Substitutions in a nanobody against the transcriptional regulator PksA

The target is the HTH-type transcriptional regulator PksA, possibly a single domain of it.

Target sequence: MPKIVDAEARRQEVVQAVFRIIAGDGLERASLREVADEAGLAVGSVRHYFSSSDELLIYSFGVVIDRIAARLEAALASVEEAGPETSEQHHAVLNLLGQFLPLDEELAVDACVWMAFRHAARIKPVLAAEAERSHRTVAAIVGRLIMILSPGETDTQQTLVTEAERLLATMDGLCMHALLQPEWMTAEMCSDVLTAHLRSLRGVPAGS

Starting nanobody, numbered sequentially along the chain: EVQLVESGGGLVQAGGSLRLSCVASGIISEDDFMAWYRQPPGNERDWVATIGRYSAYYADSVKGRFTVSRDNAKNTLYLQMNSLEPEDTATYYCWDLMASIWGQGTLVTVSS

Predicted structure:
Amino acid sequence: MPKIVDAEARRQEVVQAVFRIIAGDGLERASLREVADEAGLAVGSVRHYFSSSDELLIYSFGVVIDRIAARLEAALASVEEAGPETSEQHHAVLNLLGQFLPLDEELAVDACVWMAFRHAARIKPVLAAEAERSHRTVAAIVGRLIMILSPGETDTQQTLVTEAERLLATMDGLCMHALLQPEWMTAEMCSDVLTAHLRSLRGVPAGS
Amino acid sequence: EVQLVESGGGLVQAGGSLRLSCVASGIISEDDFMAWYRQPPGNERDWVATIGRYSAYYADSVKGRFTVSRDNAKNTLYLQMNSLEPEDTATYYCWDLMASIWGQGTLVTVSS
């Protein structure tokens, strides 16, 4: 049966090439020409889907946000299924948080891309909307995680927001440390830091 | 306040197809992550699919058979289910991440 090229599949091919370039060579190298070469496509084929480098970067940032968030959402189900304060729940939580960290080759690509785009958004206004979305999306998932782990201890919205932002800051810091110092910031070290953070979370007093 | 209402469930023979809908009472933005989950009889709720702004992701058990989509103008999330198997029998729920709400669910029964 003849194979029909799907426009969505072709866009995803292009985006995967963007990710490989960012992870290997840096965001600055992700021009339409370089992306086409990496994808094995003519430049005109890439321009058919993306009229500018900015459009390609915005789309690519959006895709990595979606990909990371979907992994976190899928993992959150296992946390909810585990009974509270069990070793099964603790393991499910570490697995969920590990999806944000560069702990294997695929996760490392996503972590590199995530960090590169968010850093670039400080300078490139065209990326600002996706940078805001990246923060809101992951913070919402982390906030849901905190509500699961500390029911009633986040009775005020301010306490929940503070704890969600604190955990997210730990995750961002671990991601950066693991990318930059991989021989020291091993998976075991990241797990130890997360375990310490999670223990501190349970000490948060209920509001009144 | 956003409320979610699923519909389109029913009885179908193995190999058949169904399309589920989830209508939101508020505005579903392109920013909102939405998902389908299912709860088989006597079991826990399982993740089925998630749709973000640009892409969709699927559990391995449904990949290639199910397609999630949405129509933001109609505030509606869809799940197209093809090649249904008896193991797909479950109550199907939609979920909105930003609003942190579940729908009421719609029952799908796949007979052999």
């Amino acid at each position: 049966m003849p194979k029909i090229v799907d426009a969505e599949a072709r866009r995803q091919e292009v985006v995967q090439a963007v990710f490989r370039i960012i992870a290997g060579d840096g965001l600055e190298r992700a021009s339409l020409r370089e992306v086409a070469d990496e994808a094995g496509l003519a430049v005109g084929s890439v321009r058919h889907y993306f009229s500018s480098s900015d459009e390609l970067l915005i789309y690519s940032f959006g895709v990595v946000i979606d990909r990371i968030a979907a992994r976190l959402e899928a993992a959150l189900a296992s946390v909810e299924e585990a009974g509270p304060e069990t070793s099964e729940q603790h393991h499910a939580v570490l697995n969920l948080l590990g999806q944000f960290l560069p702990l294997d080759e695929e996760l490392a690509v996503d972590a590199c891309v995530w960090m590169a785009f968010r850093h670039a958004a400080r300078i490139k206004p065209v990326l600002a909307a996706e940078a805001e979305r990246s923060h809101r999306t992951v913070a919402a998932i982390v906030g849901r995680l905190i509500m699961i782990l500390s029911p009633g201890e986040t009775d005020t919205q301010q306490t929940l927001v503070t704890e969600a932002e604190r955990l997210l800051a730990t995750m961002d810091g671990l991601c950066m440390h693991a990318l930059l110092q991989p021989e020291w910031m091993t998976a075991e070290m990241c797990s130890d830091v997360l375990t310490a953070h999670l223990r501190s979370l349970r000490g948060v007093p209920a509001g009144s | 306040e956003v409320q979610l209402v699923e519909s389109g469930g029913g009885l179908v023979q193995a190999g058949g197809s169904l399309r589920l809908s989830c209508v939101a009472s508020g505005i579903i933005s392109e920013d909102d992550f939405m998902a389908w989950y299912r709860q088989p009889p006597g079991n826990e709720r399982d993740w089925v699919a998630t749709i973000g702004r640009y892409s969709a992701y699927y559990a391995d058990s449904v990949k290639g058979r199910f397609t999630v989509s949405r129509d933001n103008a109609k505030n509606t999330l869809y799940l197209q289910m093809n090649s249904l198997e008896p193991e797909d029998t479950a109550t199907y729920y939609c979920w909105d991440l930003m609003a942190s709400i579940w729908g009421q669910g719609t029952l799908v029964t796949v007979s052999s």

Every structure and every binding outcome described here was computed; none was measured.

1. The first design carried Asp31Gly/Ser55Gly. In the starting nanobody, the baseline here, Asp31 in CDR1 lay against the target's Arg133 and formed a salt bridge with its Arg136, while Ser55 in CDR2 hydrogen-bonded to the target's Asp66 through both backbone and side chain. In the Asp31Gly/Ser55Gly variant, the interaction with the target was predicted to be weakened, and the baseline stayed. No reliable pose came with it. Glycine has no side chain to replace either polar contact, which probably contributed, though the two losses cannot be separated.

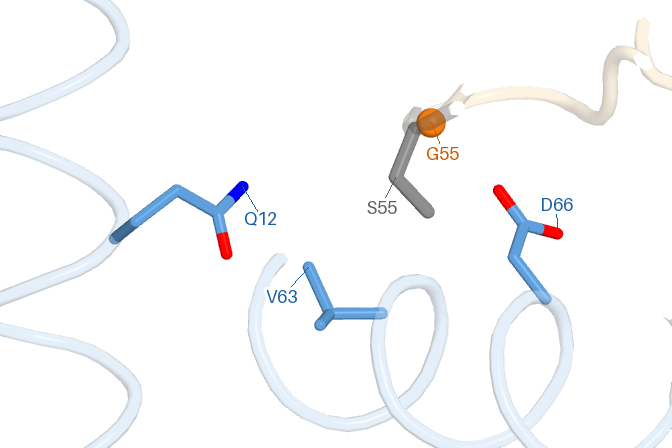
Close-up of Ser55Gly near the target's Gln12, Val63 and Asp66, with the old side chain in gray, the new residue in orange and the target's residues in blue. In every panel, a dashed line is a polar contact in that particular model; some don't hold up in repeat predictions, and the text doesn't count them.

2. Gly52Tyr/Ser55Arg changed two CDR2 residues. Gly52 made only marginal contact with the target's Asp66, whereas Ser55 hydrogen-bonded to it. Introducing Gly52Tyr/Ser55Arg into the binder was predicted to lower its affinity for the target by a wide margin, so the baseline was kept. The placement was too uncertain to give contacts. Two much larger side chains may simply have been too bulky here, even though an arginine could in principle pair with Asp66.

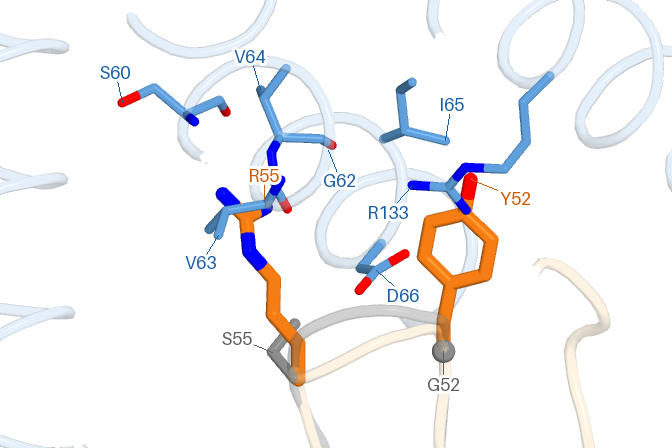
Close-up of Gly52Tyr/Ser55Arg, laid onto the earlier design's pose, with the target's Gly62, Val63, Asp66 and Arg133.

3. Arg53Pro altered a busy CDR2 position. Arg53 formed a salt bridge with the target's Glu130, hydrogen-bonded to Asp66 through its backbone, and lay against Arg133 despite the like charge. Provided Arg53Pro is present, the binder's hold on the target is predicted to loosen; the baseline was unchanged. The modelled pose was unreliable. Proline has no charge to offer Glu130 and no backbone NH, a plausible reason for the loss.

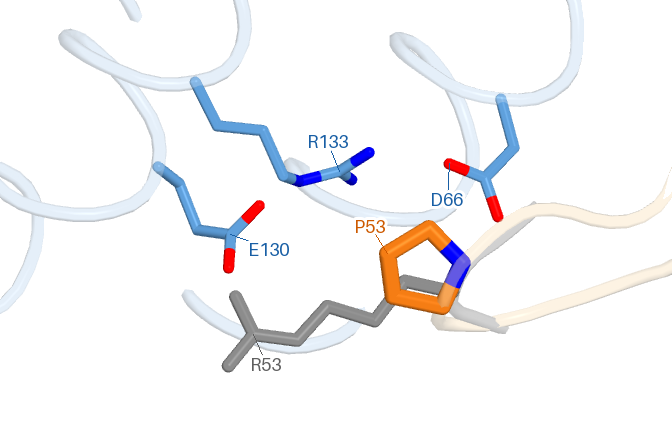
Close-up of Arg53Pro with the target's Asp66, Glu130 and Arg133.

4. Ser55Phe/Trp95Glu joined a CDR2 substitution to one in CDR3. Ser55 had its hydrogen bonds to the target's Asp66; Trp95 hydrogen-bonded to the target's Glu73 and lay against Arg144. In the Ser55Phe/Trp95Glu variant, the interaction with the target was predicted to be greatly weakened, and the baseline remained. No trustworthy contacts were available. Phenylalanine cannot replace serine's side-chain hydrogen bond, which may explain part of the drop, but the pair does not show which substitution mattered more.

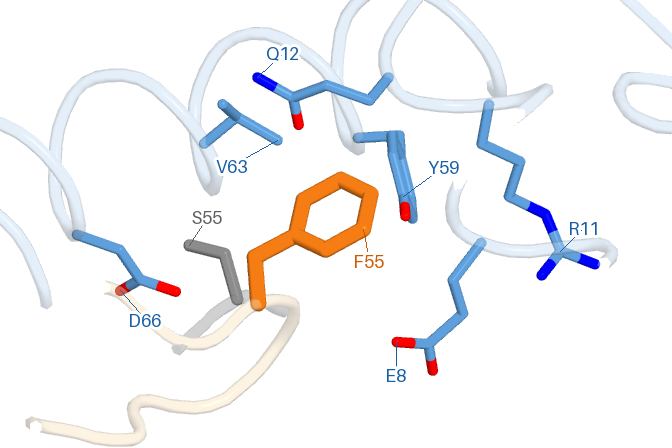
Close-up of Ser55Phe with the target's Glu8, Gln12, Tyr59, Val63 and Asp66.

5. Leu97Ile exchanged one aliphatic CDR3 residue for another. Leu97 sat against the target's Ala140 and Ile141. Introducing Leu97Ile into the binder was predicted to lower its affinity for the target, leaving the baseline in place. The pose was not dependable. Both side chains are hydrophobic and equal in size, so the difference probably lies in shape, and the contacts do not settle it.

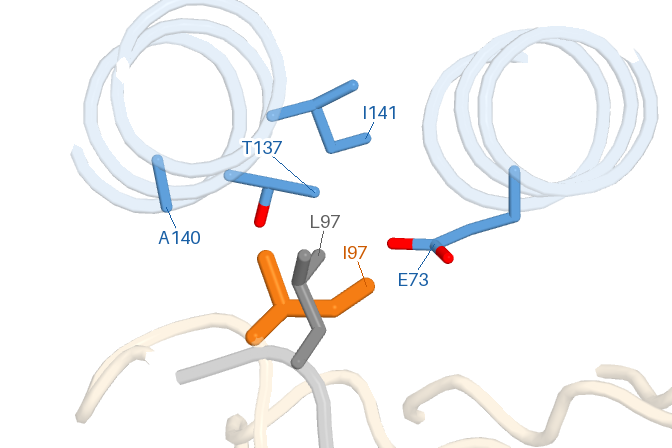
Close-up of Leu97Ile with the target's Glu73, Thr137, Ala140 and Ile141.

6. Trp95Asp/Ala99Arg made two CDR3 substitutions. Trp95 hydrogen-bonded to the target's Glu73 and lay against Arg144; Ala99 had no steady contact. Provided Trp95Asp/Ala99Arg is present, the binder's hold on the target is predicted to tighten, and this design became the baseline. Asp95 formed a salt bridge with Arg144, though it also sat near the like-charged Glu73. Arg99 still lacked a steady contact. Elsewhere, Thr50 gained a hydrogen bond to Glu73, and Phe33 moved from Asp66 towards Ala70 and Glu73. The new salt bridge is a likely contributor, but the pair was not tested apart.

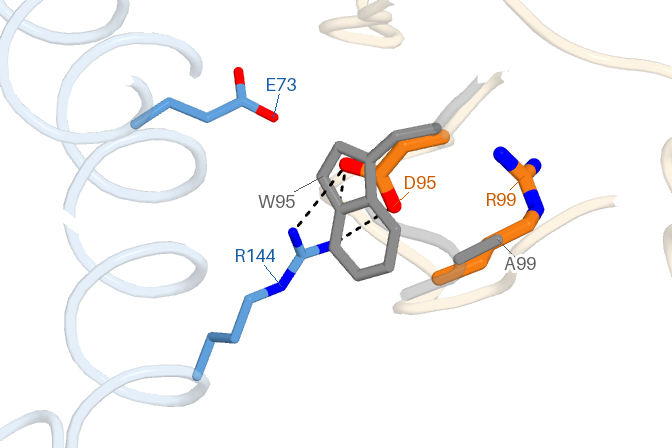
Close-up of Trp95Asp/Ala99Arg with the target's Glu73 and Arg144.

7. Asp31Thr/Phe33Ile changed two CDR1 residues. In the new baseline Asp31 paired with the target's Arg136, and Phe33 touched Ala69, Ala70, Glu73 and Thr137. In the Asp31Thr/Phe33Ile variant, the interaction with the target was predicted to be greatly strengthened, and the design was carried forward. Thr31 now lay against Arg133, and Ile33 against Ala69 alone. Trp47 gained contact with Glu73 and Asp96 a backbone hydrogen bond to Arg144, while Tyr54 lost its hydrogen bond to Glu130. The listed contacts at the two substituted positions shrank, so they do not explain the size of the gain.

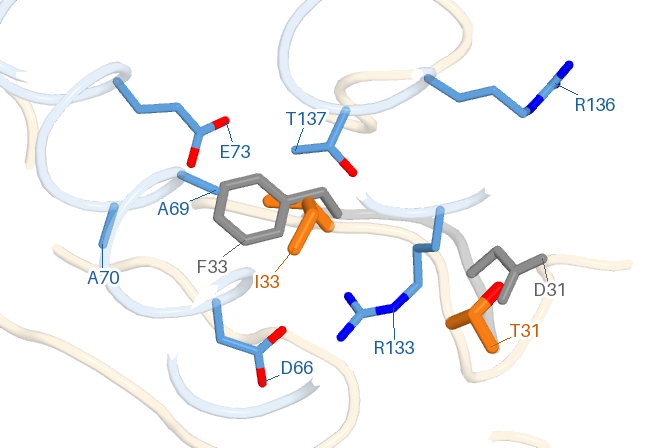
Close-up of Asp31Thr/Phe33Ile with the target's Ala69, Ala70, Glu73, Arg133, Arg136 and Thr137.

8. Leu97Ile was now made in the altered background. Leu97 touched the target's Ala140, Ile141 and Arg144 and hydrogen-bonded to Arg144 through its backbone. Introducing Leu97Ile into the binder was predicted to raise its affinity for the target, and the result became the baseline. Ile97 kept Ile141 and the backbone hydrogen bond, and exchanged its other side-chain contacts for Glu73. Thr31 shifted to a backbone hydrogen bond with Arg133 and contacts with Arg136 and Thr137. The same substitution had the opposite predicted effect in trial 5, so its value appears to depend on the surrounding residues.

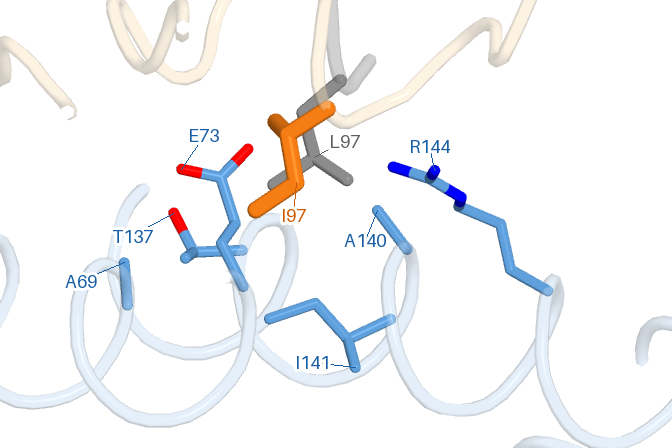
Close-up of Leu97Ile with the target's Ala69, Glu73, Ala140, Ile141 and Arg144.

9. Ser100Glu placed an acid in CDR3 where Ser100 had hydrogen-bonded to the target's Arg144 and rested against it. Provided Ser100Glu is present, the binder's hold on the target is predicted to stay about the same, and the baseline was retained. Glu100 had no steady contact, despite the nearby arginine. Asp95 already pairs with Arg144, so a second acid may have had little to add.

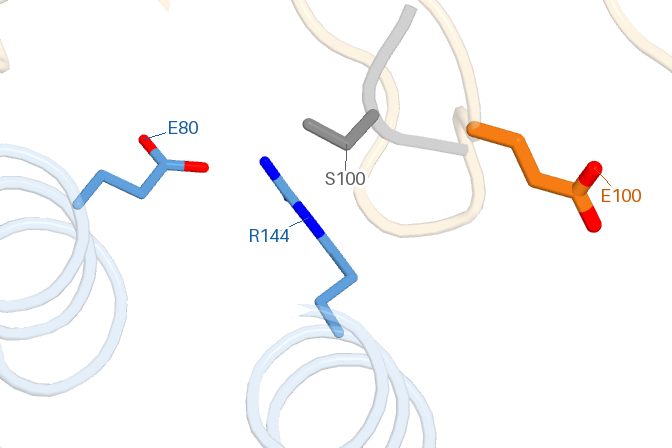
Close-up of Ser100Glu with the target's Glu80 and Arg144.

10. Thr31Asp/Ile33Asp put two acids into CDR1. Thr31 hydrogen-bonded to the target's Arg133 through its backbone and touched Arg136 and Thr137; Ile33 lay against Asp66 and Ala69. In the Thr31Asp/Ile33Asp variant, the interaction with the target was predicted to be far weaker, and the baseline stood. Asp31 touched Arg133, and Asp33 formed a salt bridge with that arginine but sat close to the like-charged Asp66. That repulsion, with the loss of a hydrophobic residue beside Ala69, probably outweighed the salt bridge.

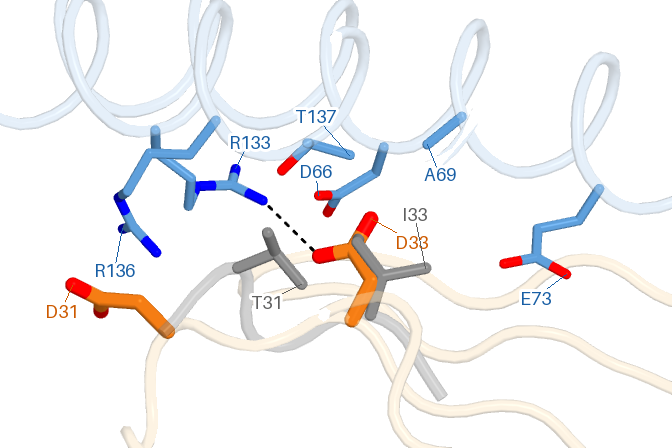
Close-up of Thr31Asp/Ile33Asp with the target's Asp66, Ala69, Arg133, Arg136 and Thr137.

11. Glu30Lys/Ile97Arg introduced two positive charges. Glu30 paired with the target's Arg136, though near the like-charged Glu132; Ile97 touched Glu73 and Ile141 and made its backbone hydrogen bond to Arg144. Introducing Glu30Lys/Ile97Arg into the binder was predicted to lower its affinity for the target sharply, so the baseline was kept. The complex could not be placed with confidence. Both substitutions bring positive charge towards target arginines, a probable source of repulsion.

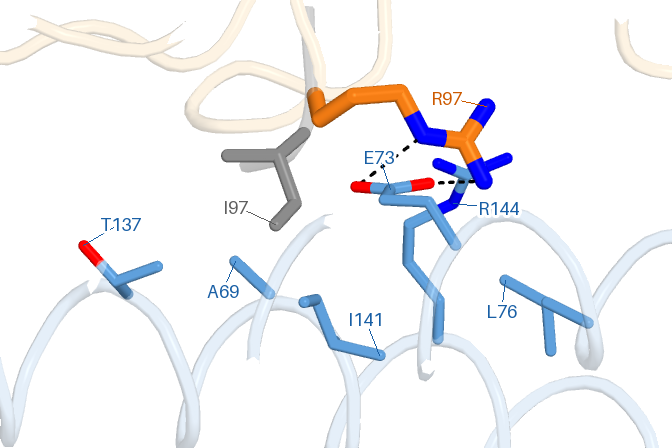
Close-up of Ile97Arg with the target's Ala69, Glu73, Ile141 and Arg144.

12. Thr31Ala/Asp96Arg paired CDR1 with CDR3. Thr31 had its backbone hydrogen bond to the target's Arg133 and contacts with Arg136 and Thr137, while Asp96 only grazed Arg144. Provided Thr31Ala/Asp96Arg is present, the binder's hold on the target is predicted to loosen severely; the baseline did not change. No dependable pose emerged. An arginine near Arg144 would be expected to repel it, but the share due to Thr31Ala is unknown.

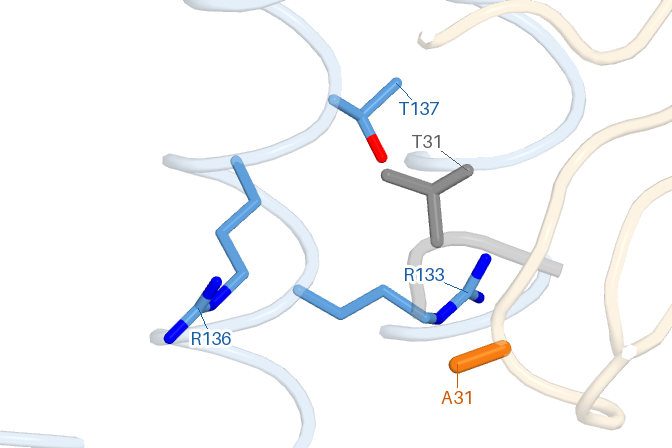
Close-up of Thr31Ala, laid onto the earlier design's pose, with the target's Arg133, Arg136 and Thr137.

13. Arg53Gln/Tyr57Glu changed two CDR2 residues. Arg53 held the target's Glu130 by a salt bridge and Asp66 by a backbone hydrogen bond; Tyr57 lay against Asp66, Arg67 and Ala70. In the Arg53Gln/Tyr57Glu variant, the interaction with the target was predicted to be much weakened, and the baseline stayed. Gln53 kept only the backbone hydrogen bond, and Glu57 touched only Ala70. Tyr54 gained a hydrogen bond to Glu130, evidently not enough to compensate. Loss of the arginine's charge and of the tyrosine's aromatic surface both fit the result.

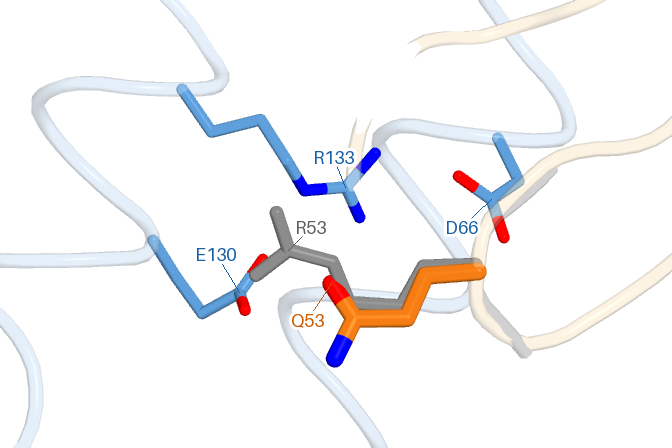
Close-up of Arg53Gln with the target's Asp66, Glu130 and Arg133.

14. Tyr54Leu tested a single CDR2 residue. Tyr54 lay against the target's Tyr59 and Gly62 and hydrogen-bonded to Asp66 through its backbone. Introducing Tyr54Leu into the binder was predicted to lower its affinity for the target greatly, and the baseline was retained. Leu54 kept all of these contacts and added Val63, yet Ile33 lost Asp66, Arg53 lost its contact with Arg133, and Met98 lost Ala140. The direct contacts do not explain the drop; losing the aromatic ring may have unsettled the neighbouring residues.

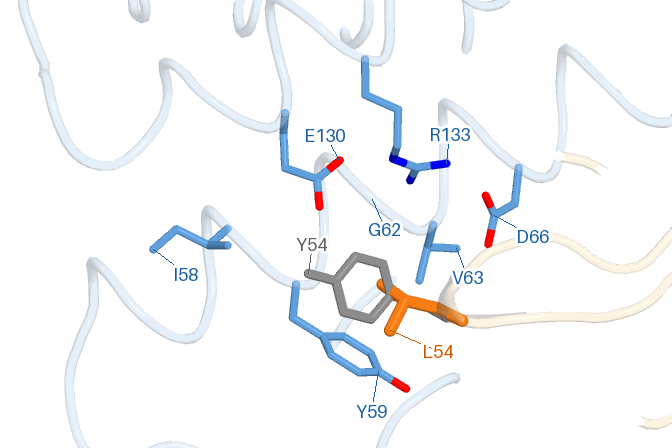
Close-up of Tyr54Leu with the target's Tyr59, Gly62, Val63, Asp66 and Arg133.

15. Gly52Leu/Tyr57Trp enlarged two CDR2 positions. Gly52 was at the edge of contact with the target's Asp66, and Tyr57 lay against Asp66, Arg67 and Ala70. Provided Gly52Leu/Tyr57Trp is present, the binder's hold on the target is predicted to loosen markedly, so the baseline remained. Its pose was uncertain. Extra bulk on a closely fitted loop is a reasonable suspect, without showing which residue was responsible.

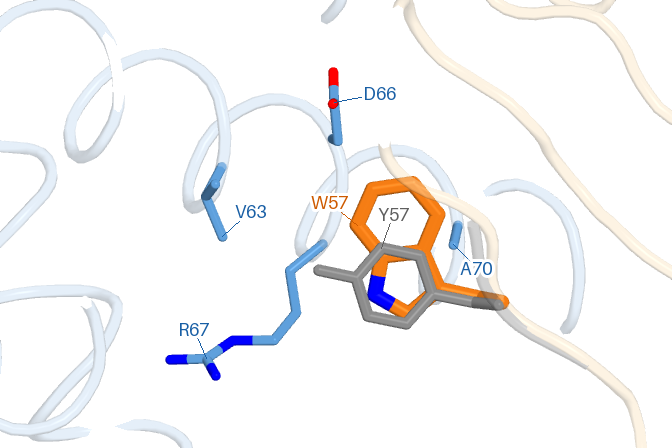
Close-up of Tyr57Trp, laid onto the earlier design's pose, with the target's Val63, Asp66, Arg67 and Ala70.

16. Gly52Arg/Ser55Arg put two arginines into CDR2, replacing the nearly contact-free Gly52 and the Ser55 that hydrogen-bonded to the target's Asp66. In the Gly52Arg/Ser55Arg variant, the interaction with the target was predicted to be far weaker, and the baseline was kept. The model gave no firm contacts. Opposite charge near Asp66 did not rescue the design, so size is again the likelier problem.

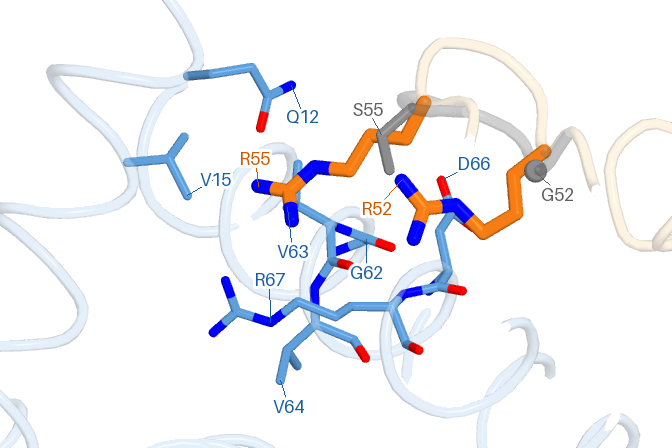
Close-up of Gly52Arg/Ser55Arg, laid onto the earlier design's pose, with the target's Gln12, Val63, Asp66 and Arg67.

17. Tyr57Trp was then made alone, replacing the tyrosine that touched the target's Asp66, Arg67 and Ala70. Introducing Tyr57Trp into the binder was predicted to lower its affinity for the target by a large margin, and the baseline stood. No pose could be relied on. Tryptophan keeps the aromatic character, so its greater size is the likelier fault.

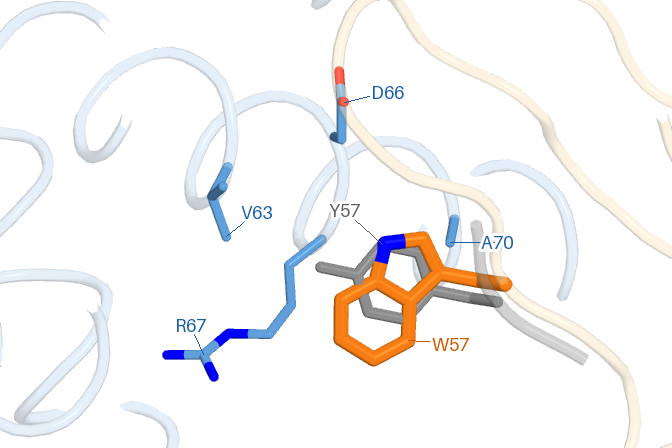
Close-up of Tyr57Trp with the target's Val63, Asp66, Arg67 and Ala70.

The best design overall was therefore the one from trial 8, which carries Asp31Thr, Phe33Ile, Trp95Asp, Leu97Ile and Ala99Arg. It was predicted to bind far better than the starting nanobody, with a confidently modelled interface.

Final sequence: EVQLVESGGGLVQAGGSLRLSCVASGIISETDIMAWYRQPPGNERDWVATIGRYSAYYADSVKGRFTVSRDNAKNTLYLQMNSLEPEDTATYYCDDIMRSIWGQGTLVTVSS

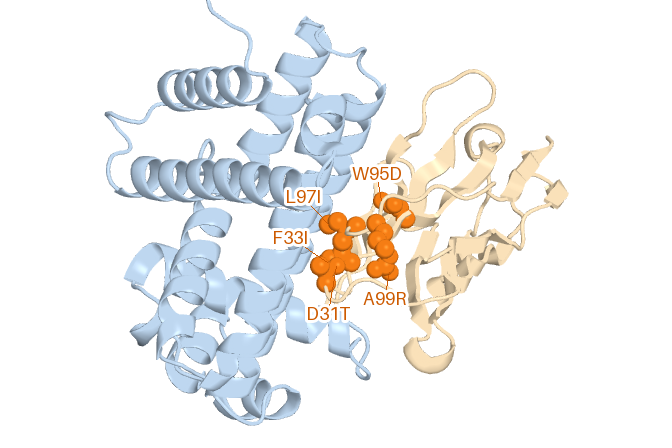
The whole final complex, with the target in pale blue, the binder in pale orange and the side chains that differ from the start as orange spheres.

What this target wants from a binder, as far as the predictions go, is a compact CDR2 set against the helices around the target's Asp66. They favor tyrosine at 57, where tryptophan alone was too much, and tyrosine at 54, where leucine failed despite keeping its contacts. Position 53 favors arginine, which can pair with Glu130; proline alone was worse. Small residues seem to suit 52 and 55, with serine at 55 also hydrogen-bonding to Asp66, but these two positions were only ever changed in pairs.

In CDR1, threonine at 31 and isoleucine at 33 were favored together, and a pair of acids there was strongly disfavored. In CDR3, aspartate at 95 can pair with the target's Arg144, although its gain arrived alongside Ala99Arg, and glutamate at 95 failed in a different pair. Isoleucine at 97 helped only after the other changes were in place, so a substitution that fails in one background may merit another try in a later one. Position 100 tolerated either serine or glutamate.

The predictions advise against added bulk in CDR2 and against positive charge facing Arg136 and Arg144, though the latter warning also rests on paired substitutions.